Designing a minibinder against CHC2 zinc finger protein

The target is CHC2 zinc finger protein, possibly a single domain of it: MKADFELVKQKIRIEDIANYLLGEDVRGMYKFPQERTASIKIYSKTQSFFDYGRGTGGDAICLWAYIRQVDAWTALNEIKALYGFTDKPNKVNIRQKIRQQEQDRQAAKRAEEKRKEQWRNKVNSLKAELTIYENLLASEHIPPLSWVWCECKNQKQIVEYRLDWLCGICD

The starting minibinder is: NSEALKKLAKFLLKLFNKIKDKKAYKKGVKLIKKYYEKEYGIDFKDYIVVIRKDKKTGTYGAYLYKKEN

Modelled complex:
Amino acid sequence: MKADFELVKQKIRIEDIANYLLGEDVRGMYKFPQERTASIKIYSKTQSFFDYGRGTGGDAICLWAYIRQVDAWTALNEIKALYGFTDKPNKVNIRQKIRQQEQDRQAAKRAEEKRKEQWRNKVNSLKAELTIYENLLASEHIPPLSWVWCECKNQKQIVEYRLDWLCGICD
Amino acid sequence: NSEALKKLAKFLLKLFNKIKDKKAYKKGVKLIKKYYEKEYGIDFKDYIVVIRKDKKTGTYGAYLYKKEN
């Protein structure tokens, strides 16, 4: 297991890992994914990196773990699969895992948008119900203090409480 | 009786035009029907309140129809 870390470090170049994960450098520095500013420097002599934006560094396996957001053991195994150091290459499985992570992220986004829409619809439905009771209470058709007038008052209070709760006013 | 029912139909049409939510509208209609049944003895089993769009004018009307026995 320790021998696998040393073996992989002997057989790979950190520049190749950086180019594979991050693409081409910008004036000798690499960008962390989705950042505007290139802040990752590669040191070929020592086979190390340093991210000046975040104050982190290490070897090629650490770079892989850092960019992929995985532990060092997972990074080692992903690198071994990419370079064919295992009995069977796992390139398809790695690409499948990355694709699944993106699908899960998009599904979480869609679920959040659906929850917001459901909340909005519920608030709008309660506002419409409140308007009904307000119009009934103001109408000449329902005498004050009649049983249905009292029911409208009670239902109005319930709807007002539910709206306050949904809008975060009730503690 | 006929005049009171006409006033109620106009009020229900006013509510229909105000309220975009059919579920909320139906709740209000149910309450006012129960009031008229209990207080005035009007049996809404004999009447249908219909909100119809006039295709010629594009406006909505409220109508009370007496059911056949």
């Amino acid at each position: 297991m320790k021998a696998d870390f040393e073996l992989v470090k002997q057989k790979i170049r950190i520049e190749d890992i950086a180019n594979y994960l991050l693409g081409e450098d910008v004036r000798g520095m690499y960008k962390f994914p989705q950042e505007r500013t290139a802040s990752i420097k590669i040191y070929s002599k020592t086979q190390s990196f340093f991210d000046y934006g975040r104050g982190t560094g290490g070897d090629a396996i650490c770079l892989w773990a850092y960019i992929r957001q995985v532990d060092a053991w997972t990074a080692l195994n992903e690198i071994k699969a990419l370079y064919g150091f295992t009995d069977k290459p796992n390139k398809v499985n790695i690409r499948q895992k990355i694709r699944q992570q993106e699908q899960d992220r998009q599904a979480a986004k869609r679920a959040e948008e659906k929850r917001k829409e459901q909340w909005r619809n519920k608030v709008n439905s309660l506002k419409a119900e409140l308007t009904i009771y307000e119009n009934l209470l103001a109408s000449e058709h329902i005498p004050p203090l009649s049983w249905v007038w009292c029911e409208c008052k009670n239902q109005k209070q319930i709807v007002e409480y539910r709206l306050d709760w949904l809008c975060g006013i009730c503690d | 009786n006929s005049e009171a029912l006409k006033k109620l139909a106009k009020f229900l049409l006013k509510l229909f035009n105000k309220i975009k939510d059919k579920k909320a509208y139906k709740k209000g209609v149910k309450l006012i029907k129960k009031y008229y049944e209990k207080e005035y003895g009007i049996d809404f089993k004999d009447y249908i309140v219909v909100i119809r769009k006039d295709k010629k004018t594009g406006t909505y009307g409220a109508y009370l129809y007496k059911k056949e026995n």

All structures and binding outcomes here are computed predictions, not measurements.

Trial 1 makes the binder edits F11D, E39D, V49L and Y65E. F11, in helix 1, packs against target L136, S139 and H141, while E39, in helix 2, hydrogen-bonds to target W147. The strand residues V49 and Y65 make no steady contact. Where these edits are made, predicted affinity falls, so the starting design remains the parent, the best design so far. The variant has no reliable pose, and no single edit can be blamed.

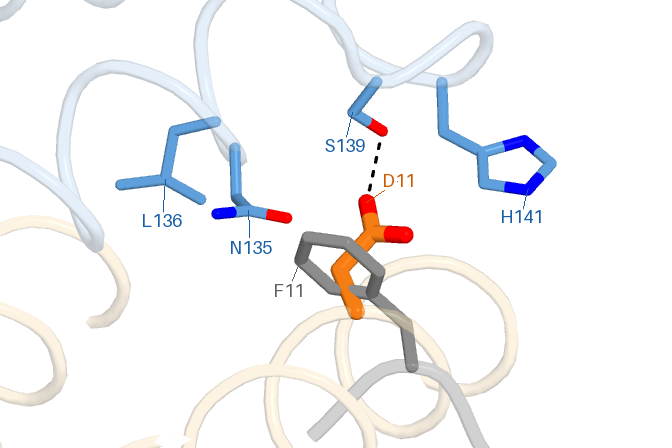
F11D near target L136, S139 and H141, with the old side chain gray, the new one orange and target residues blue. These views use one predicted model apiece and draw its polar contacts as dashes; the description keeps to bonds found in a majority of the models.

Trial 2 combines F11D, I32L, Y35S and K38E. In helix 2, I32 touches target L136 and H141, Y35 touches P143, W147 and V148, and K38 touches W147. Binding is computed to be tighter, and this variant becomes the parent. L32 keeps L136 and S35 keeps V148, while D11 only grazes H141 and E38 grazes W147. Binder K7 gains contact with target H141, F16 with I132, and the L15 backbone hydrogen-bonds to N135, although K18 and E39 lose their hydrogen bonds. Removing two aromatic rings may let the helices settle differently. F11D evidently can belong to either a gain or a loss.

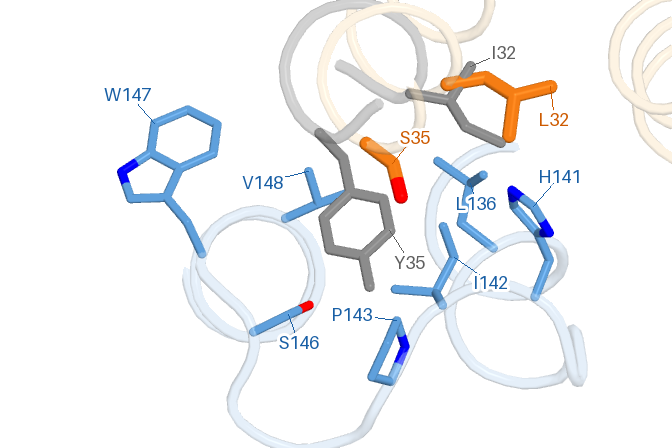
Y35S and I32L near target L136, H141, W147 and V148.

Trial 3 makes K27R, L32F and E38H. K27 forms a salt bridge with target E129, L32 packs on L136, and E38 skims W147. Together the edits are predicted to hurt binding badly, and the parent stands. No dependable pose emerges. Arginine retains the positive charge, so crowding by the phenylalanine ring is a plausible, though unisolated, cause.

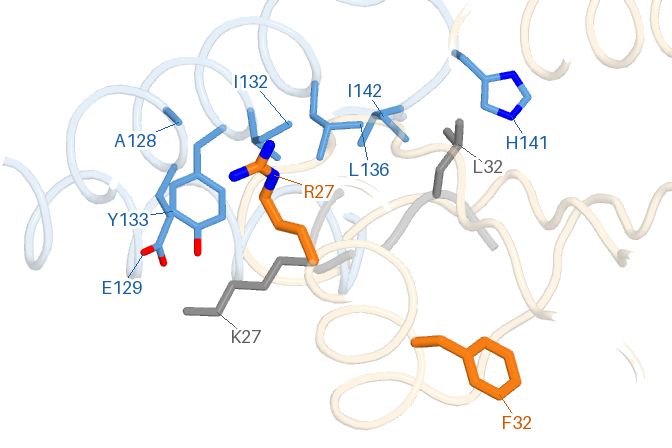
K27R and L32F on the parent's pose, near target E129 and L136.

Trial 4 makes A24L alone. This helix 2 alanine lies against target A128 and E129. After the edit, the binder is expected to hold the target far more loosely, with no settled pose, so alanine stays. The helices probably approach too closely here to admit leucine's extra bulk.

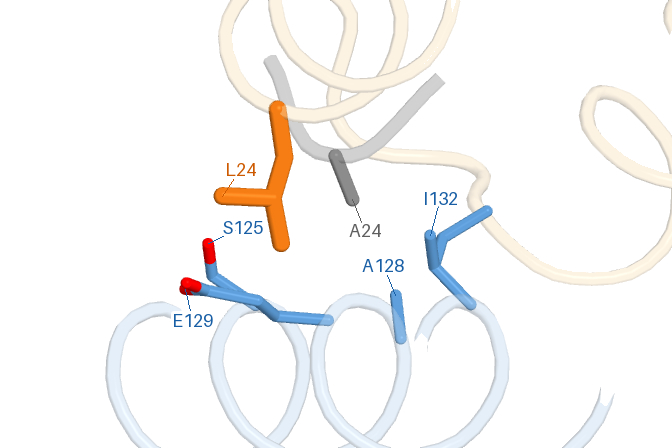
A24L on the parent's pose, near target A128 and E129.

Trial 5 makes L15H, G28E, K34Y and S35I. L15 packs on target N135 and S139, G28 brushes I132, K34 rests on W147, and S35 on V148. With these edits, predicted affinity drops steeply, the pose is uncertain, and the parent is retained. Replacing glycine with glutamate may force both bulk and charge against a hydrophobic surface, but the other edits could also contribute.

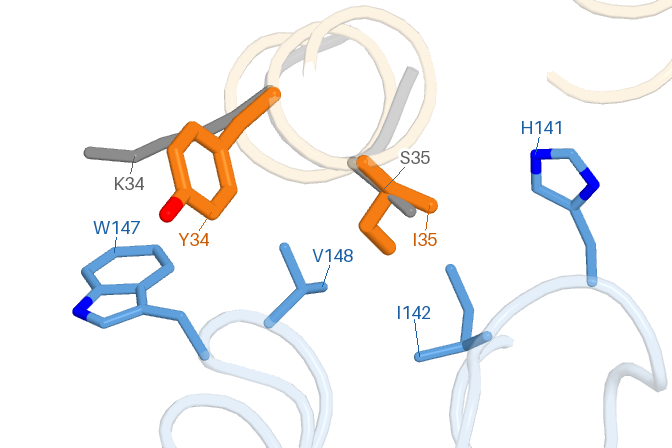
S35I and K34Y on the parent's pose, near target W147 and V148.

Trial 6 makes A9V, L32I, S35Y and Y63F. A9 and Y63 have no steady target contact, whereas L32 and S35 touch target L136 and V148. The computed result is much weaker binding without a reliable pose, and the edits are dropped. Two of them restore starting residues, which suggests that the parent's arrangement suits leucine and serine better.

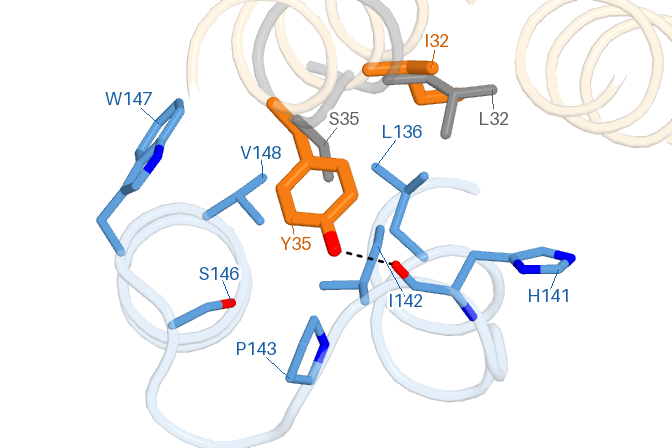
S35Y and L32I near target L136, H141 and V148.

Trial 7 makes I48E, at a position in strand 1 with no steady target contact. The edit is predicted to help binding and enters the parent. E48 makes no steady contact either, so the interface does not explain the gain. An effect on the binder's own fold or charge is possible.

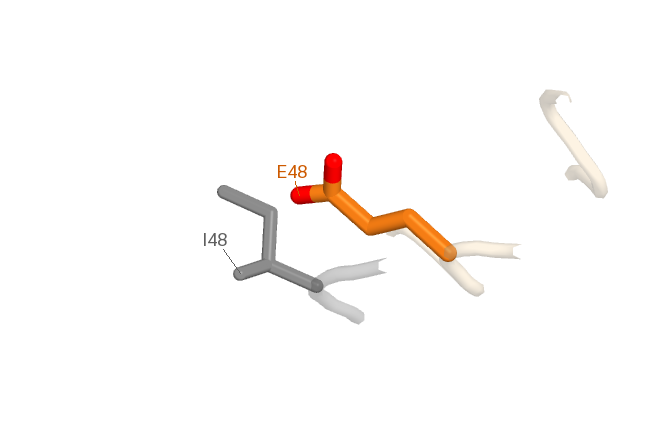
I48E, with no target residue close enough to draw.

Trial 8 combines A4S, L32I, S35Y and A62S. Neither alanine steadily touches the target, while L32 and S35 still meet target L136 and V148. The modelled hold on the target is far looser, with no trustworthy pose, and the parent stands. The same pair has now fared badly with different companions, which strengthens the case against it without separating position 32 from 35.

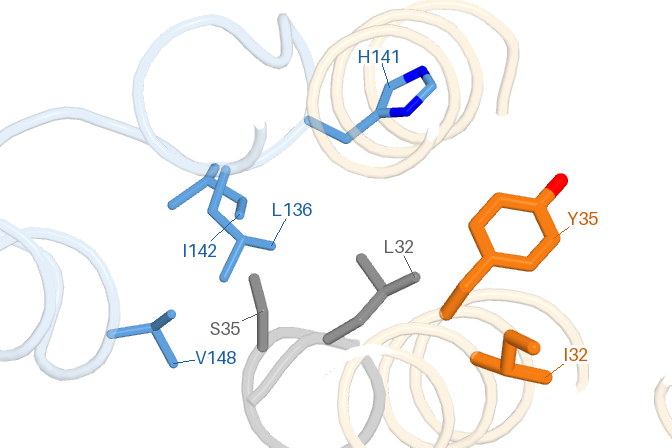
S35Y and L32I on the parent's pose, near target L136 and V148.

Trial 9 makes N1S, L13Q and Y25F. N1 and L13 lack steady contacts, and Y25, in helix 2, lightly touches target I132. Where these edits are made, predicted affinity climbs, and all three are carried forward. F25 touches I132 just as lightly, and the others still make no steady contact. Losing a hydroxyl may suit this hydrophobic neighbor, but the contacts offer no clear explanation.

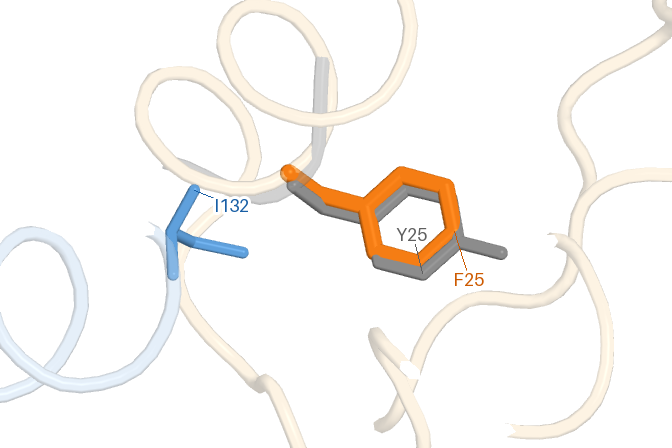
Y25F beside target I132.

Trial 10 makes S35Q, Y36H, E38P and Y40H at the end of helix 2. S35 touches target V148 and E38 grazes W147, while Y36 hydrogen-bonds to H141 and Y40 to its backbone. Binding is computed to be much weaker, the pose is unresolved, and the parent is kept. Histidines may be too short to replace the tyrosines' hydrogen bonds, and proline tends to break a helix.

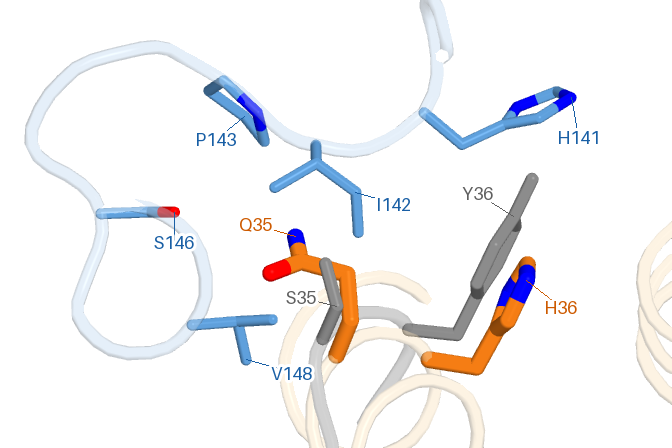
S35Q and Y36H near target H141 and V148.

Trial 11 makes F16W, D21Q, G28L and L32W. F16 packs on target I132 and L136, G28 skims both, and L32 touches L136. The loop residue D21 hydrogen-bonds to target S125 and lies against A128. The set is predicted to hurt binding severely and is discarded, with no convincing pose. Every replacement is larger, so overpacking against the target helix is a likely reason.

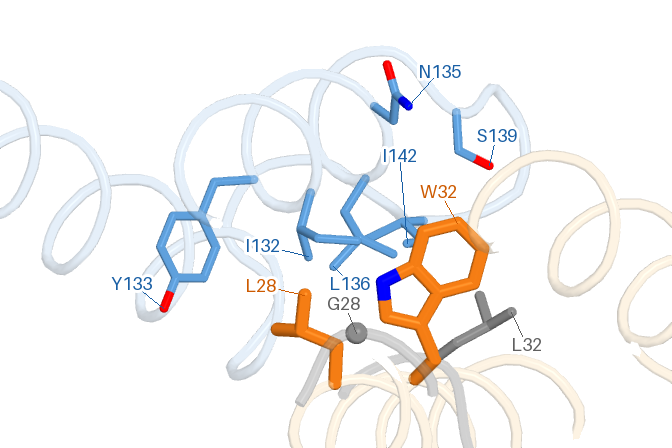
L32W and G28L on the parent's pose, near target I132 and L136.

Trial 12 makes F16D, K34E, Y36I and E39K. F16 covers target I132 and L136, K34 lies on W147 and V148, Y36 hydrogen-bonds to H141, and E39 touches P143. After these edits, the binder is expected to hold far more loosely, and the parent remains. No firm pose is found. Aspartate would put charge on a hydrophobic patch and isoleucine cannot make tyrosine's hydrogen bond, though the two charge reversals may also matter.

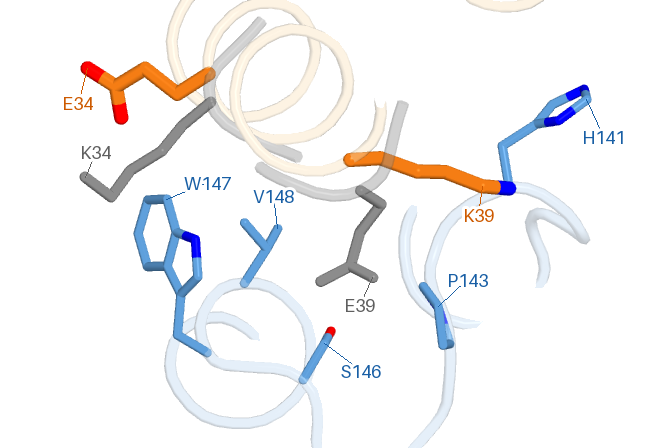
K34E and E39K near target P143, W147 and V148.

Trial 13 makes A9E, K10E, K34R and I42V. Only K34 has steady contacts, with target W147 and V148. Predicted affinity rises, and the variant becomes the parent. R34 keeps both contacts, E10 brushes target H141, and E9 and V42 make none that persist. Arginine's flat guanidinium group can pack well against tryptophan, but its share of the gain is not isolated.

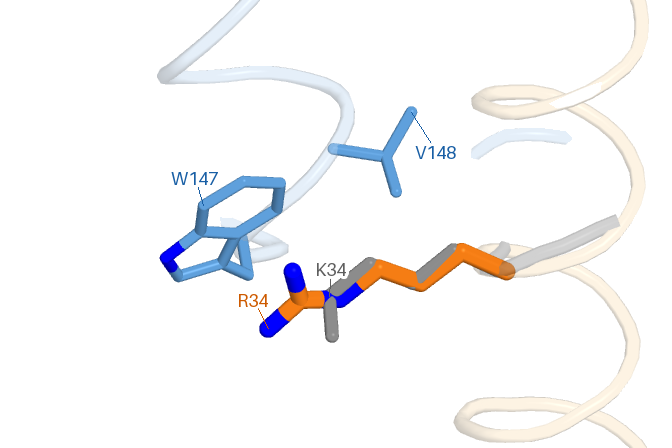
K34R beside target W147 and V148.

Trial 14 makes K7L, I19R and F25L. K7 packs on target H141, the loop residue I19 on T131 and I132, and F25 grazes I132. Computed binding is essentially unaltered, so the parent is kept. L7 and L25 preserve the old contacts, and R19 keeps only I132. Binder D21 loses target S125, and K27 loses Y133. The edited positions seem tolerant, perhaps because each new side chain still offers a stretch of hydrocarbon.

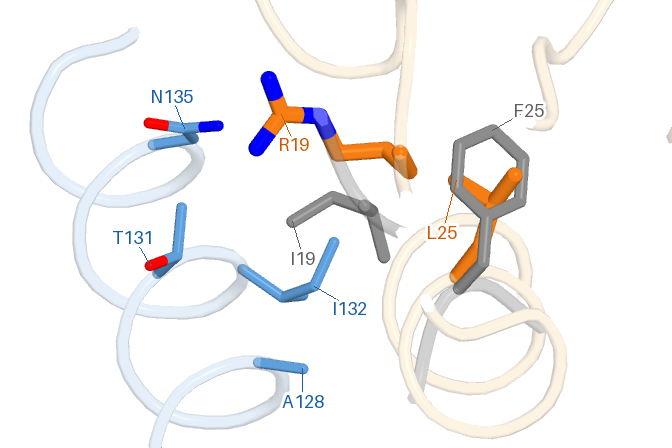
I19R and F25L near target T131 and I132.

Trial 15 makes R34P, E38M and Y40E. R34 packs on target W147 and V148, E38 skims W147, and Y40 both packs on H141 and hydrogen-bonds to its backbone. The edits are predicted to hurt binding greatly, leave no reliable pose, and are not kept. Proline probably distorts helix 2, and glutamate lacks tyrosine's ring and hydroxyl.

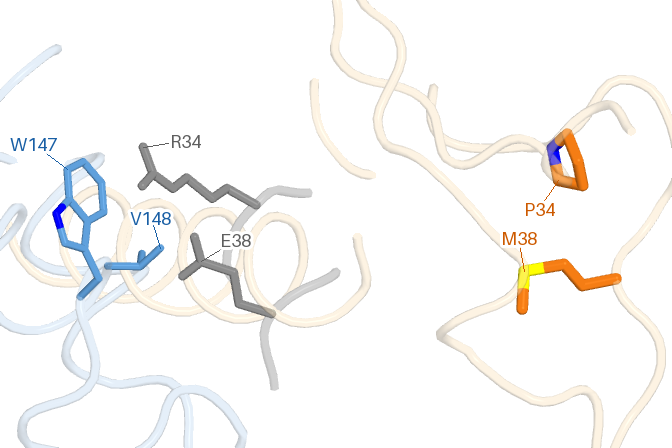
R34P and E38M on the parent's pose, near target W147 and V148.

Trial 16 makes G28N, L32P and E39H. G28 lightly touches target I132 and L136, L32 packs on L136, and E39 on P143. The modelled hold is far looser, the pose is uncertain, and the parent stands. Another proline within helix 2 is a likely cause, and asparagine may not fit where glycine sat.

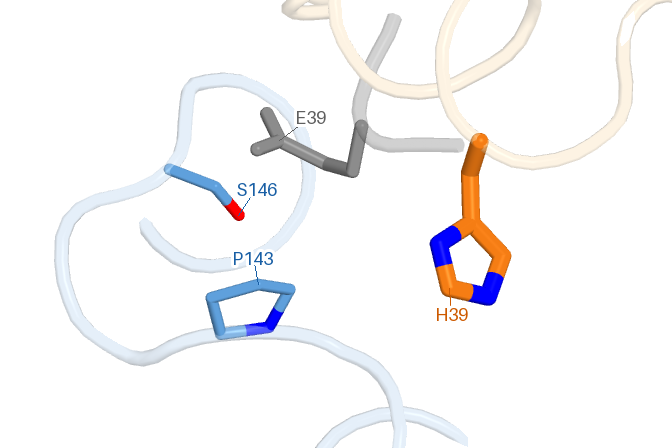
E39H on the parent's pose, near target P143 and S146.

Trial 17 makes K7E, D11T and I19V. K7 packs on target H141, D11 by now hydrogen-bonds to both S139 and H141, and I19 touches T131 and I132. Where these edits are made, predicted affinity declines, and the parent is retained. E7 only grazes H141, T11 bonds to H141 but not S139, and V19 loses T131. The hydrogen bond to the H141 backbone passes from binder Y40 to S35, and Y36 gains packing on H141. Shorter side chains may cover the target less well, though no edit is isolated.

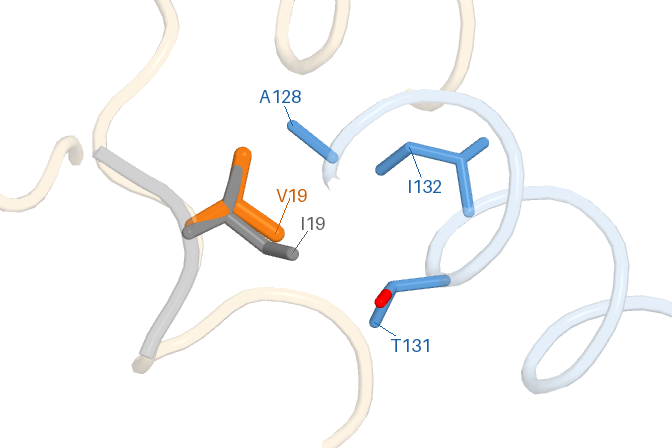
I19V near target T131 and I132.

The best design overall comes from trial 13 and carries the edits of trials 2, 7, 9 and 13. It has a confidently modelled interface and is predicted to bind far better than the start.

Its sequence is: SSEALKKLEEDLQKLFNKIKDKKAFKKGVKLLKRSYEEEYGVDFKDYEVVIRKDKKTGTYGAYLYKKEN

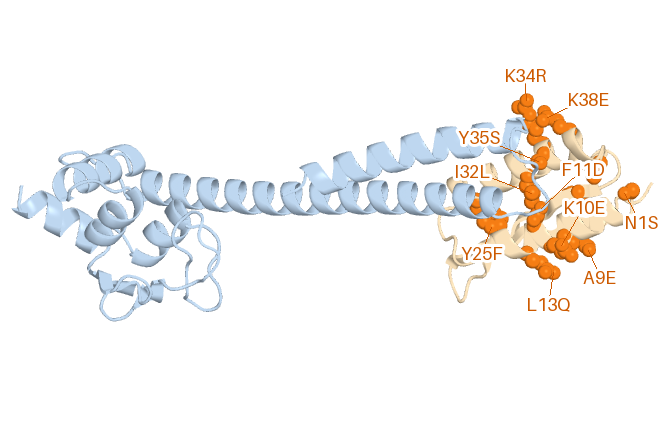
The final complex, with the target pale blue, the binder pale orange and side chains that differ from the start as orange spheres.

The predictions favor a close fit along the target helix from S125 to L136. Binder I19, L31 and L32 supply aliphatic packing against target T131, I132, Y133 and L136, and L15 rests on N135. Small residues are favored at binder positions 24 and 28, with direct evidence only for A24. Polar contacts accompany this packing, with binder D21 bonding to target S125 and K27 pairing with E129.

At the target loop, the favored design surrounds H141 with hydrogen-bonding side chains from binder D11, Y36 and Y40, with D11 also reaching S139. Beyond it, the long R34 lies on target W147 and V148, and the small S35 on V148. The predictions argue against added bulk at binder positions 24, 28, 32 and 35, prolines in helix 2, charge at 16, and loss of the tyrosines at 36 and 40, though most of this evidence comes from combined edits.